A binder for this site had to cover a mixed surface: a helix with aromatic and aliphatic side chains set among charged ones, running into a proline-rich loop. The chemical problem was to bury the nonpolar parts without stranding the charges and backbone groups beside them. The target was a DUF3319 domain-containing protein from Shewanella.

Target sequence: MRKLIYQGFVLTNPDGLTNTWCLTIGEQRRVGSLFELRRQIHFYQELGVLPPPKPLHRRAGPKH

The starting design, an 84-residue helical minibinder: MSIMAAFRRYVRRNWKGSARSFAEVGKEFMRRAVRSKREARRFMSRFREALEILLENEEDPRRVRAIKRDAYDAFGRIWESLSD

All structures and binding outcomes here were computed predictions, not measurements.

At the outset, binder F7, R8 and F22 gathered around target L47, while binder W15, A50, I53 and L54 surrounded target F43. Salt bridges joined binder R46 to target E46 and binder E56 to target R39. Each candidate was made from the best design so far, the incumbent, and substitutions always refer to the binder.

The first candidate combined F22Y and E59L. In the binder, F22 on helix 2 lay against target L47, and E59, in a loop, had no steady partner. The predicted result against the incumbent was worse binding. Y22 still met target L47 and L59 stayed unengaged, but binder W15 lost target P52. A hydroxyl may have been unwelcome beside a leucine, though the two substitutions were not tested apart.

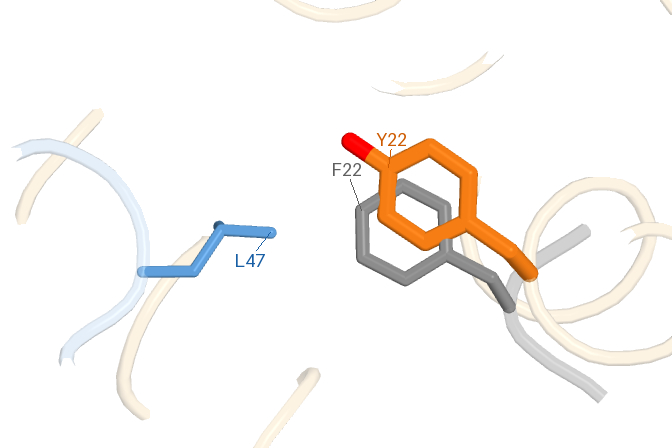
F22Y beside target L47, with the old side chain gray, the new one orange and target residues blue. Throughout, dashed lines are the polar contacts of just the one model drawn; the text follows the consensus of the predictions, so the two can differ.

Next came E52D and I53H in helix 3, where E52 grazed target R39 and I53 rested on target R39 and F43. Relative to the incumbent, the pair was predicted to be detrimental. D52 made no lasting contact, while H53 kept the isoleucine's partners and added target Q40. Binder E49 gained a hydrogen bond to target H42, but binder N57 lost its own to the backbone of target P52. A polar imidazole was perhaps a poorer cover for the phenyl ring.

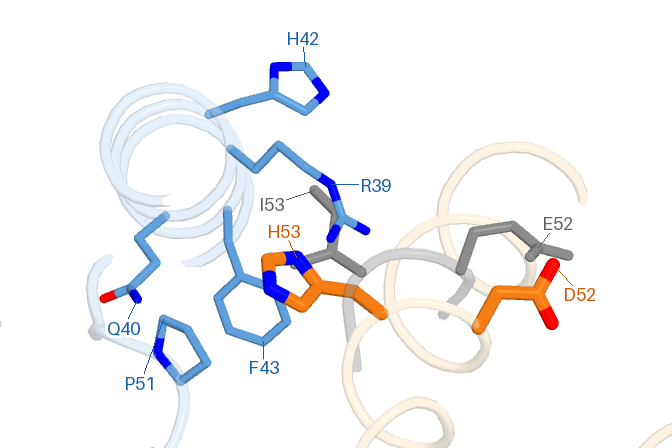
I53H and E52D with target R39, Q40, H42, F43 and P51.

I53P alone replaced the same isoleucine over target R39 and F43. Benchmarked against the incumbent, it ranked lower for predicted binding. The proline touched target F43 and P51 but left target R39, which paired with binder E52, and binder W15 lost target V49. Lacking an amide hydrogen, proline probably disturbed helix 3 as well as offering less reach.

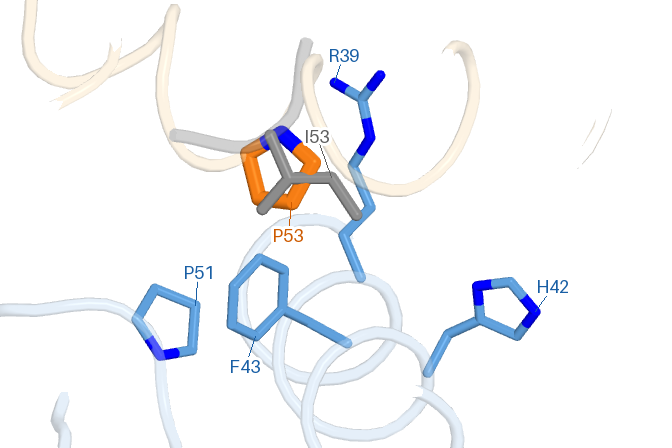
I53P with target R39, H42, F43 and P51.

R46W and E56D changed the helix 3 residues that formed salt bridges with target E46 and R39, respectively. Placed in the incumbent, they shifted computed binding sharply for the worse. W46 lay on target E46 and L47, and D56 on target K54. Binder V11 picked up target L47, while binder W15 lost target V49. Both bridges were gone, and the new packing apparently could not pay for them.

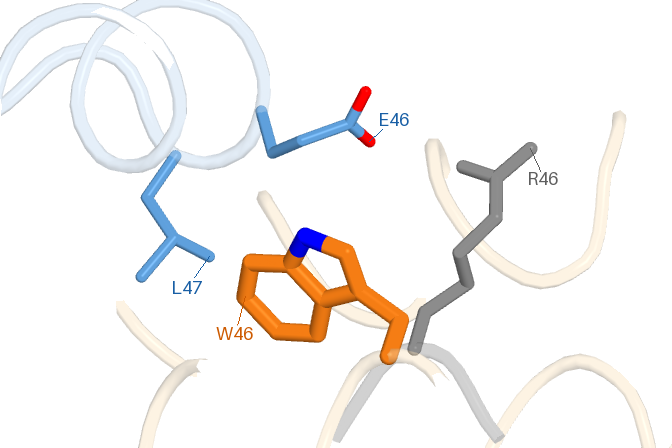
R46W with target E46 and L47.

E52I put a branched hydrocarbon where the helix 3 glutamate had only brushed target R39. Versus the incumbent, it was predicted to bind about equally well, and it was not kept. The isoleucine made the same glancing contact, suggesting that this position was too peripheral for its charge to matter much.

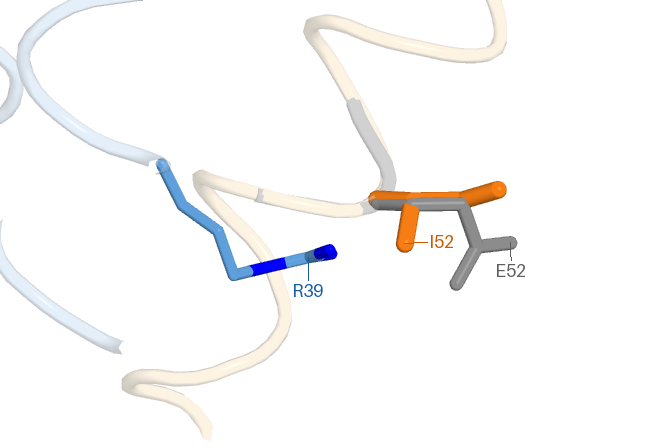
E52I with target R39.

F22V exchanged the helix 2 ring resting on target L47 for a small branched group. In silico, affinity fell far below the incumbent's. No reliable bound arrangement emerged, so there were no contacts to inspect. Valine may have been too short to cover the leucine or to support the binder's own helical packing.

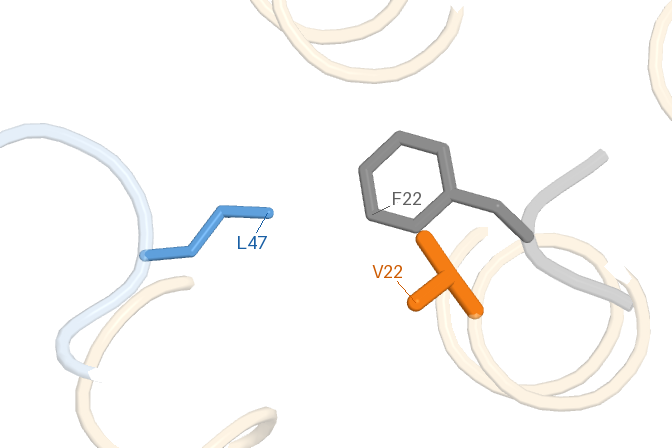
F22V with target L47.

R8V and W15I came together. R8, in helix 1, hydrogen-bonded to the backbone of target E46 and leaned on target L47, while W15, in the following loop, spread across target F43, V49 and P52. The comparison with the incumbent gave far worse predicted binding, and the binder could not be placed with confidence. Losing either the arginine's hydrogen-bond donors or the broad indole could have been responsible.

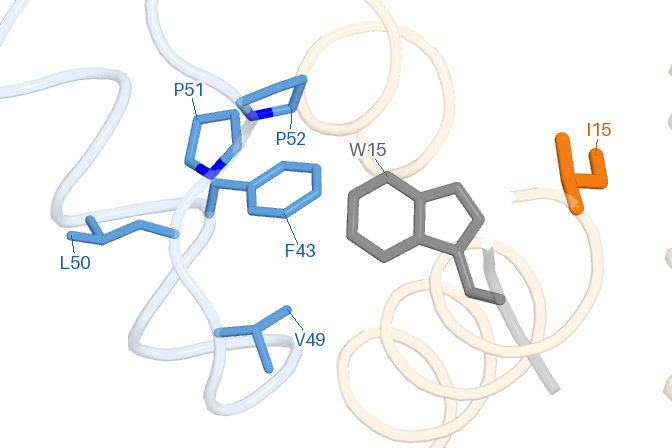
W15I, overlaid on the earlier design's pose, with target F43, V49, L50, P51 and P52.

N57Q lengthened a binder loop residue that hydrogen-bonded to the backbone of target P52 and touched target K54. Relative to the incumbent, it was predicted to be beneficial, and it was carried forward. Glutamine kept both interactions, and binder F22 now also reached target F43. The extra methylene may have let the binder settle differently, though the local contacts offered no clear explanation.

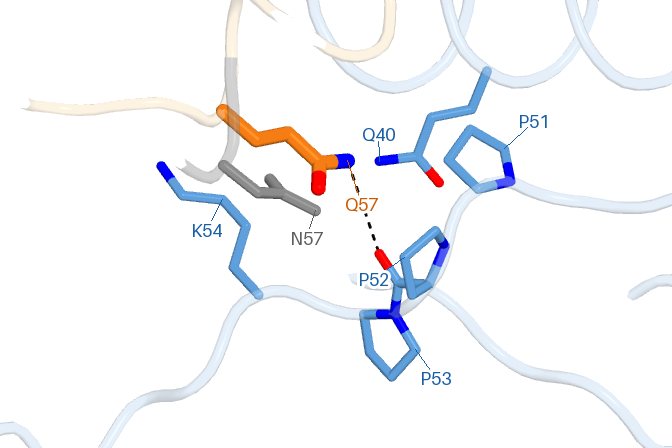
N57Q with target Q40, P51, P52, P53 and K54.

R46Y, E49T and I53Y then altered helix 3. In the new incumbent, R46 paired with target E46, E49 lay against and hydrogen-bonded to target H42, and I53 covered target R39 and F43. Benchmarked against that design, the candidate ranked far lower for predicted binding, and its position on the target was uncertain. Lost polar pairings and crowding at binder position 53 were both plausible causes.

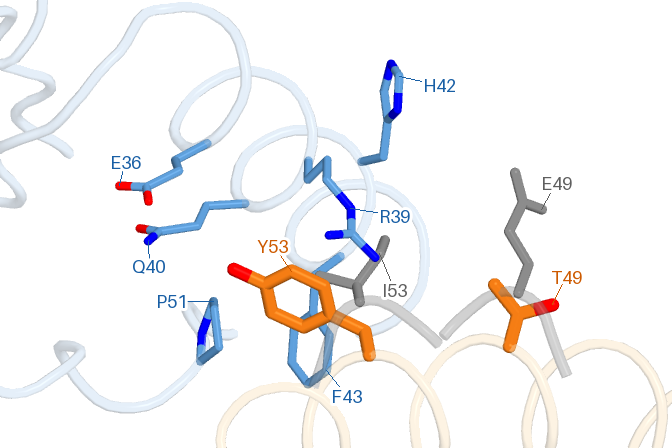
I53Y and E49T with target E36, R39, Q40, H42, F43 and P51.

R12N was paired with L54A. R12, in helix 1, had no persistent contact, whereas L54, in helix 3, pressed on target F43 and P51. Placed in the incumbent, the pair shifted modelled binding favorably, and both were retained. N12 hydrogen-bonded to the backbone of target L47, and A54 only skimmed target F43, P51 and P52. Binder W15 and I53 both gained target P51, and binder R8 moved its backbone hydrogen bond from target E46 to Q45. The smaller alanine may have let its neighbors close in, but the new hydrogen bond could equally have contributed.

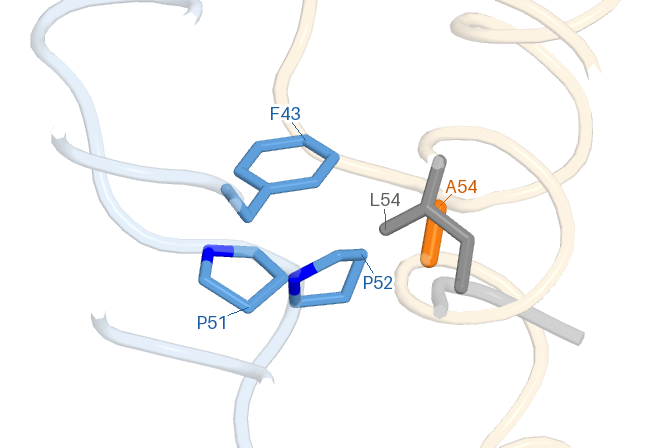
L54A with target F43, P51 and P52.

The next candidate carried R8H, G17L and R46S. R8 held the backbone of target Q45 and touched target L47, the binder's loop residue G17 grazed target P52, and R46 bridged to target E46. Versus the incumbent, it was expected to bind far worse, and it yielded no dependable complex. Neither histidine nor serine has arginine's reach, and leucine may have strained a loop that suited glycine, so the blame could not be assigned.

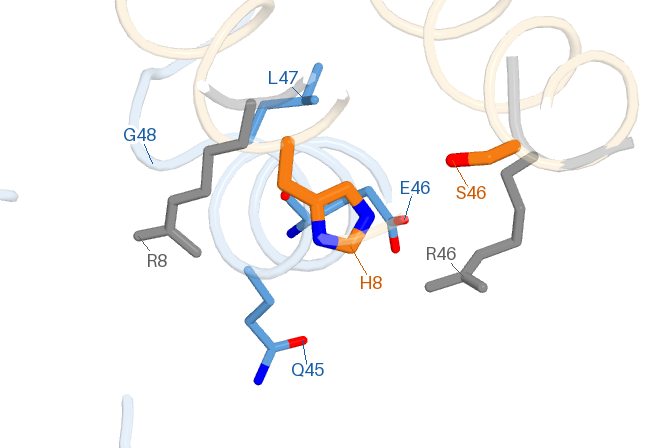
R8H and R46S, overlaid on the earlier design's pose, with target Q45, E46, L47 and G48.

A50H, I53V and Q57F followed. A50, in helix 3, sat on target F43, I53 on target R39, F43 and P51, and Q57 by now on target P53 and K54. In silico, affinity was on par with the incumbent, which stayed. H50 spanned target F43, E46 and L47, hydrogen-bonding to the glutamate. V53 kept the isoleucine's partners, and F57 met target E36, K54 and P55. Binder E56, however, stopped packing against target R39 and approached the like charge of target E36, so gains and costs may have cancelled.

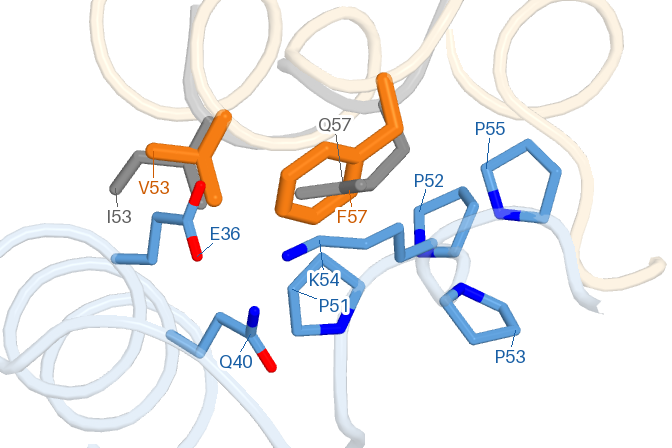
Q57F and I53V with target E36, Q40 and the loop from P51 to P55.

I53V with Q57N shortened both the side chain over target R39, F43 and P51 and the one against target P53 and K54. The predicted result was equivalent to the incumbent, and neither was adopted. V53 added target Q40, and N57 added a hydrogen bond to the backbone of target P52. Binder E56 moved its packing from target R39 to the similarly acidic target E36. Valine seemed tolerable, at least in this company.

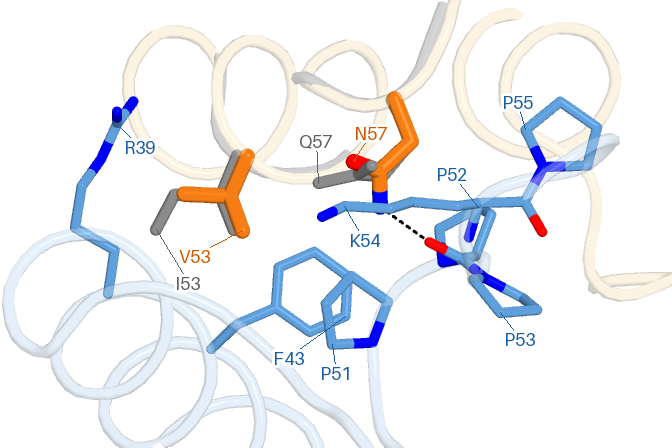
I53V and Q57N with target R39, F43 and the loop from P51 to P55.

I53A cut that same cover for target R39, F43 and P51 down to a methyl group. Placed in the incumbent, it caused a large unfavorable shift in predicted binding. Alanine still touched the same residues, although binder E56 no longer lay against target R39. The contacts alone did not explain so large a loss, but a methyl presumably buried much less surface.

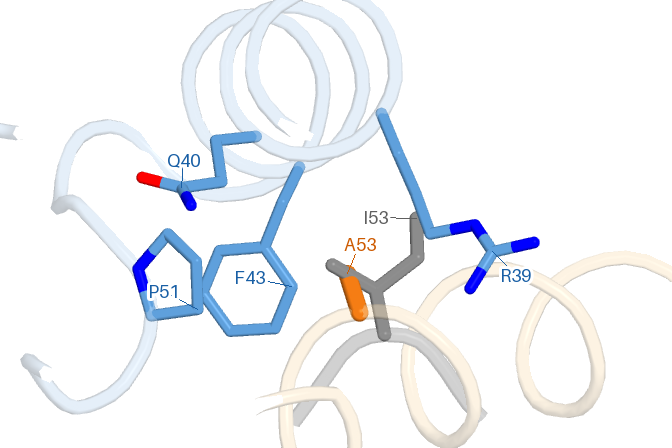
I53A with target R39, Q40, F43 and P51.

W15Y, A50H and Q57Y were tried together. W15 covered target F43, V49, P51 and P52, A50 touched target F43, and Q57 lay along target P53 and K54. Versus the incumbent, the candidate was predicted to bind better, and all three substitutions went forward. Y15 kept only target V49, but H50 stretched across target F43, E46 and L47. Y57 retained the glutamine's partners while packing against and hydrogen-bonding to target E36. Binder E56 again neared that glutamate and lost its packing on target R39. The earlier candidate with H50 and F57 had only tied, which made the Y57 hydroxyl an attractive explanation, but the two also differed at binder positions 15 and 53.

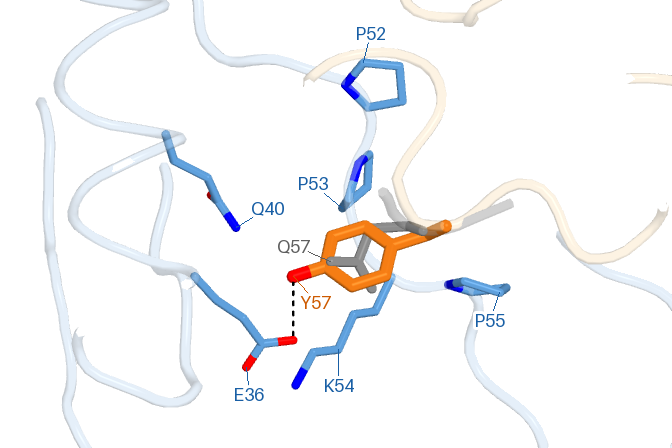
Q57Y with target E36, Q40, P52, P53, K54 and P55.

Y15M and I53V replaced the ring on target V49 and the isoleucine on target R39, F43 and P51. In silico, affinity declined relative to the incumbent. M15 touched target P52 instead, V53 kept the same neighbors, and binder Y57 gained a hydrogen bond to target Q40. Since valine had appeared in two neutral candidates, the lost ring was the likelier cause, though neither substitution was isolated.

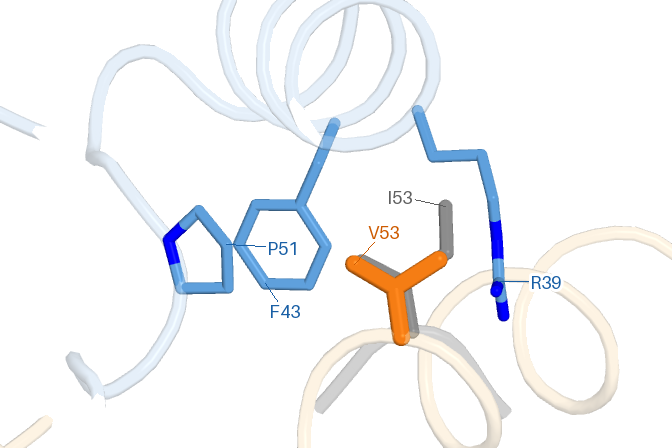
I53V with target R39, F43 and P51.

N12S and Y15V changed the amide bonded to the backbone of target L47 and the tyrosine against target V49. The computed comparison with the incumbent came out worse. Neither S12 nor V15 held a steady contact, probably because both were too short to span the gap.

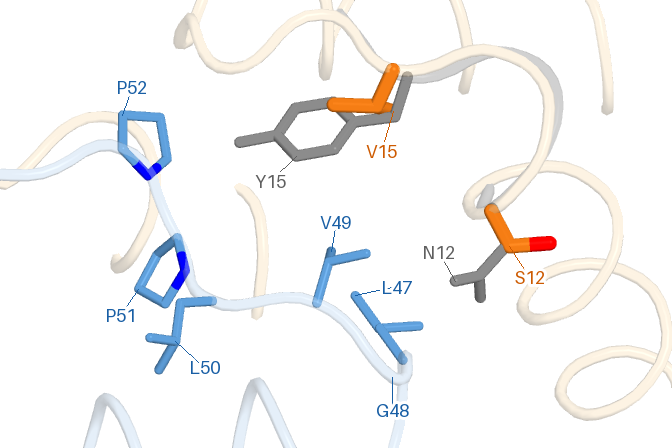
Y15V and N12S with target L47, G48, V49, L50, P51 and P52.

N12F alone swapped the asparagine at the backbone of target L47 for a phenyl ring. Relative to the incumbent, it was predicted to be neutral, and it was not kept. F12 found no stable partner, which suggested that the asparagine's hydrogen bond was dispensable and pointed toward Y15V as the costlier half of the preceding pair.

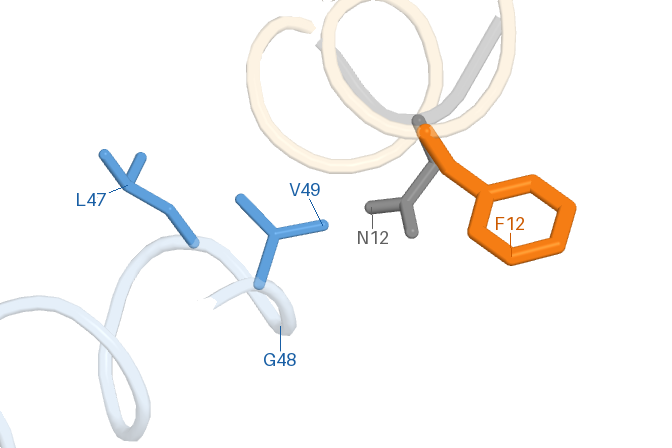
N12F with target L47, G48 and V49.

The best design overall therefore differed from the start by R12N, W15Y, A50H, L54A and N57Y, the last reached by way of glutamine. It ranked far above the starting design for predicted binding, with a confidently modelled interface.

Final sequence: MSIMAAFRRYVNRNYKGSARSFAEVGKEFMRRAVRSKREARRFMSRFREHLEIALEYEEDPRRVRAIKRDAYDAFGRIWESLSD

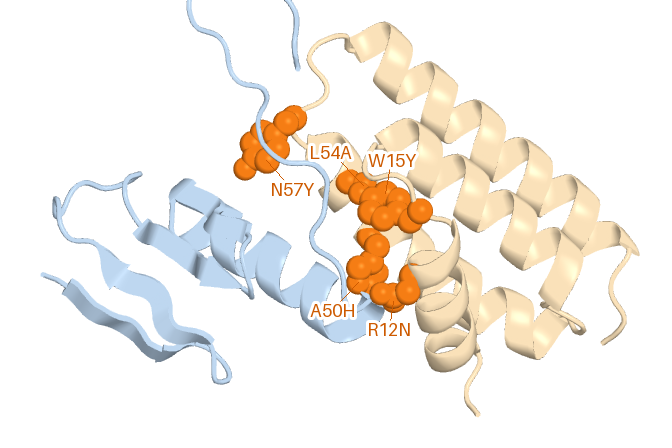
The whole final complex, with the target pale blue, the binder pale orange and side chains that differ from the start as orange spheres.

Taken together, the predictions favored nonpolar cover over target F43 and L47, with binder F7, F22 and I53 supplying much of it. Single substitutions gave the firmest evidence: binder position 22 preferred phenylalanine to valine, and position 53 preferred isoleucine to alanine or proline. Valine at 53 was tolerated in some combinations, whereas candidates with histidine or tyrosine there lost ground. Grouped substitutions supported, less directly, an aromatic ring at binder position 15 against target V49, histidine at 50 across the target helix, a small residue at 54 beside the target prolines, and tyrosine at 57 reaching target E36.

Around that core, the predictions favored keeping binder R8 on the target backbone and the salt bridges from binder R46 to target E46 and binder E56 to target R39. Every candidate that replaced one of these fared far worse, although always with other substitutions present. Binder positions 12 and 52 looked permissive. The changes to avoid were cutting the central nonpolar side chains far back, putting proline into helix 3, and giving up the long charged residues at the rim.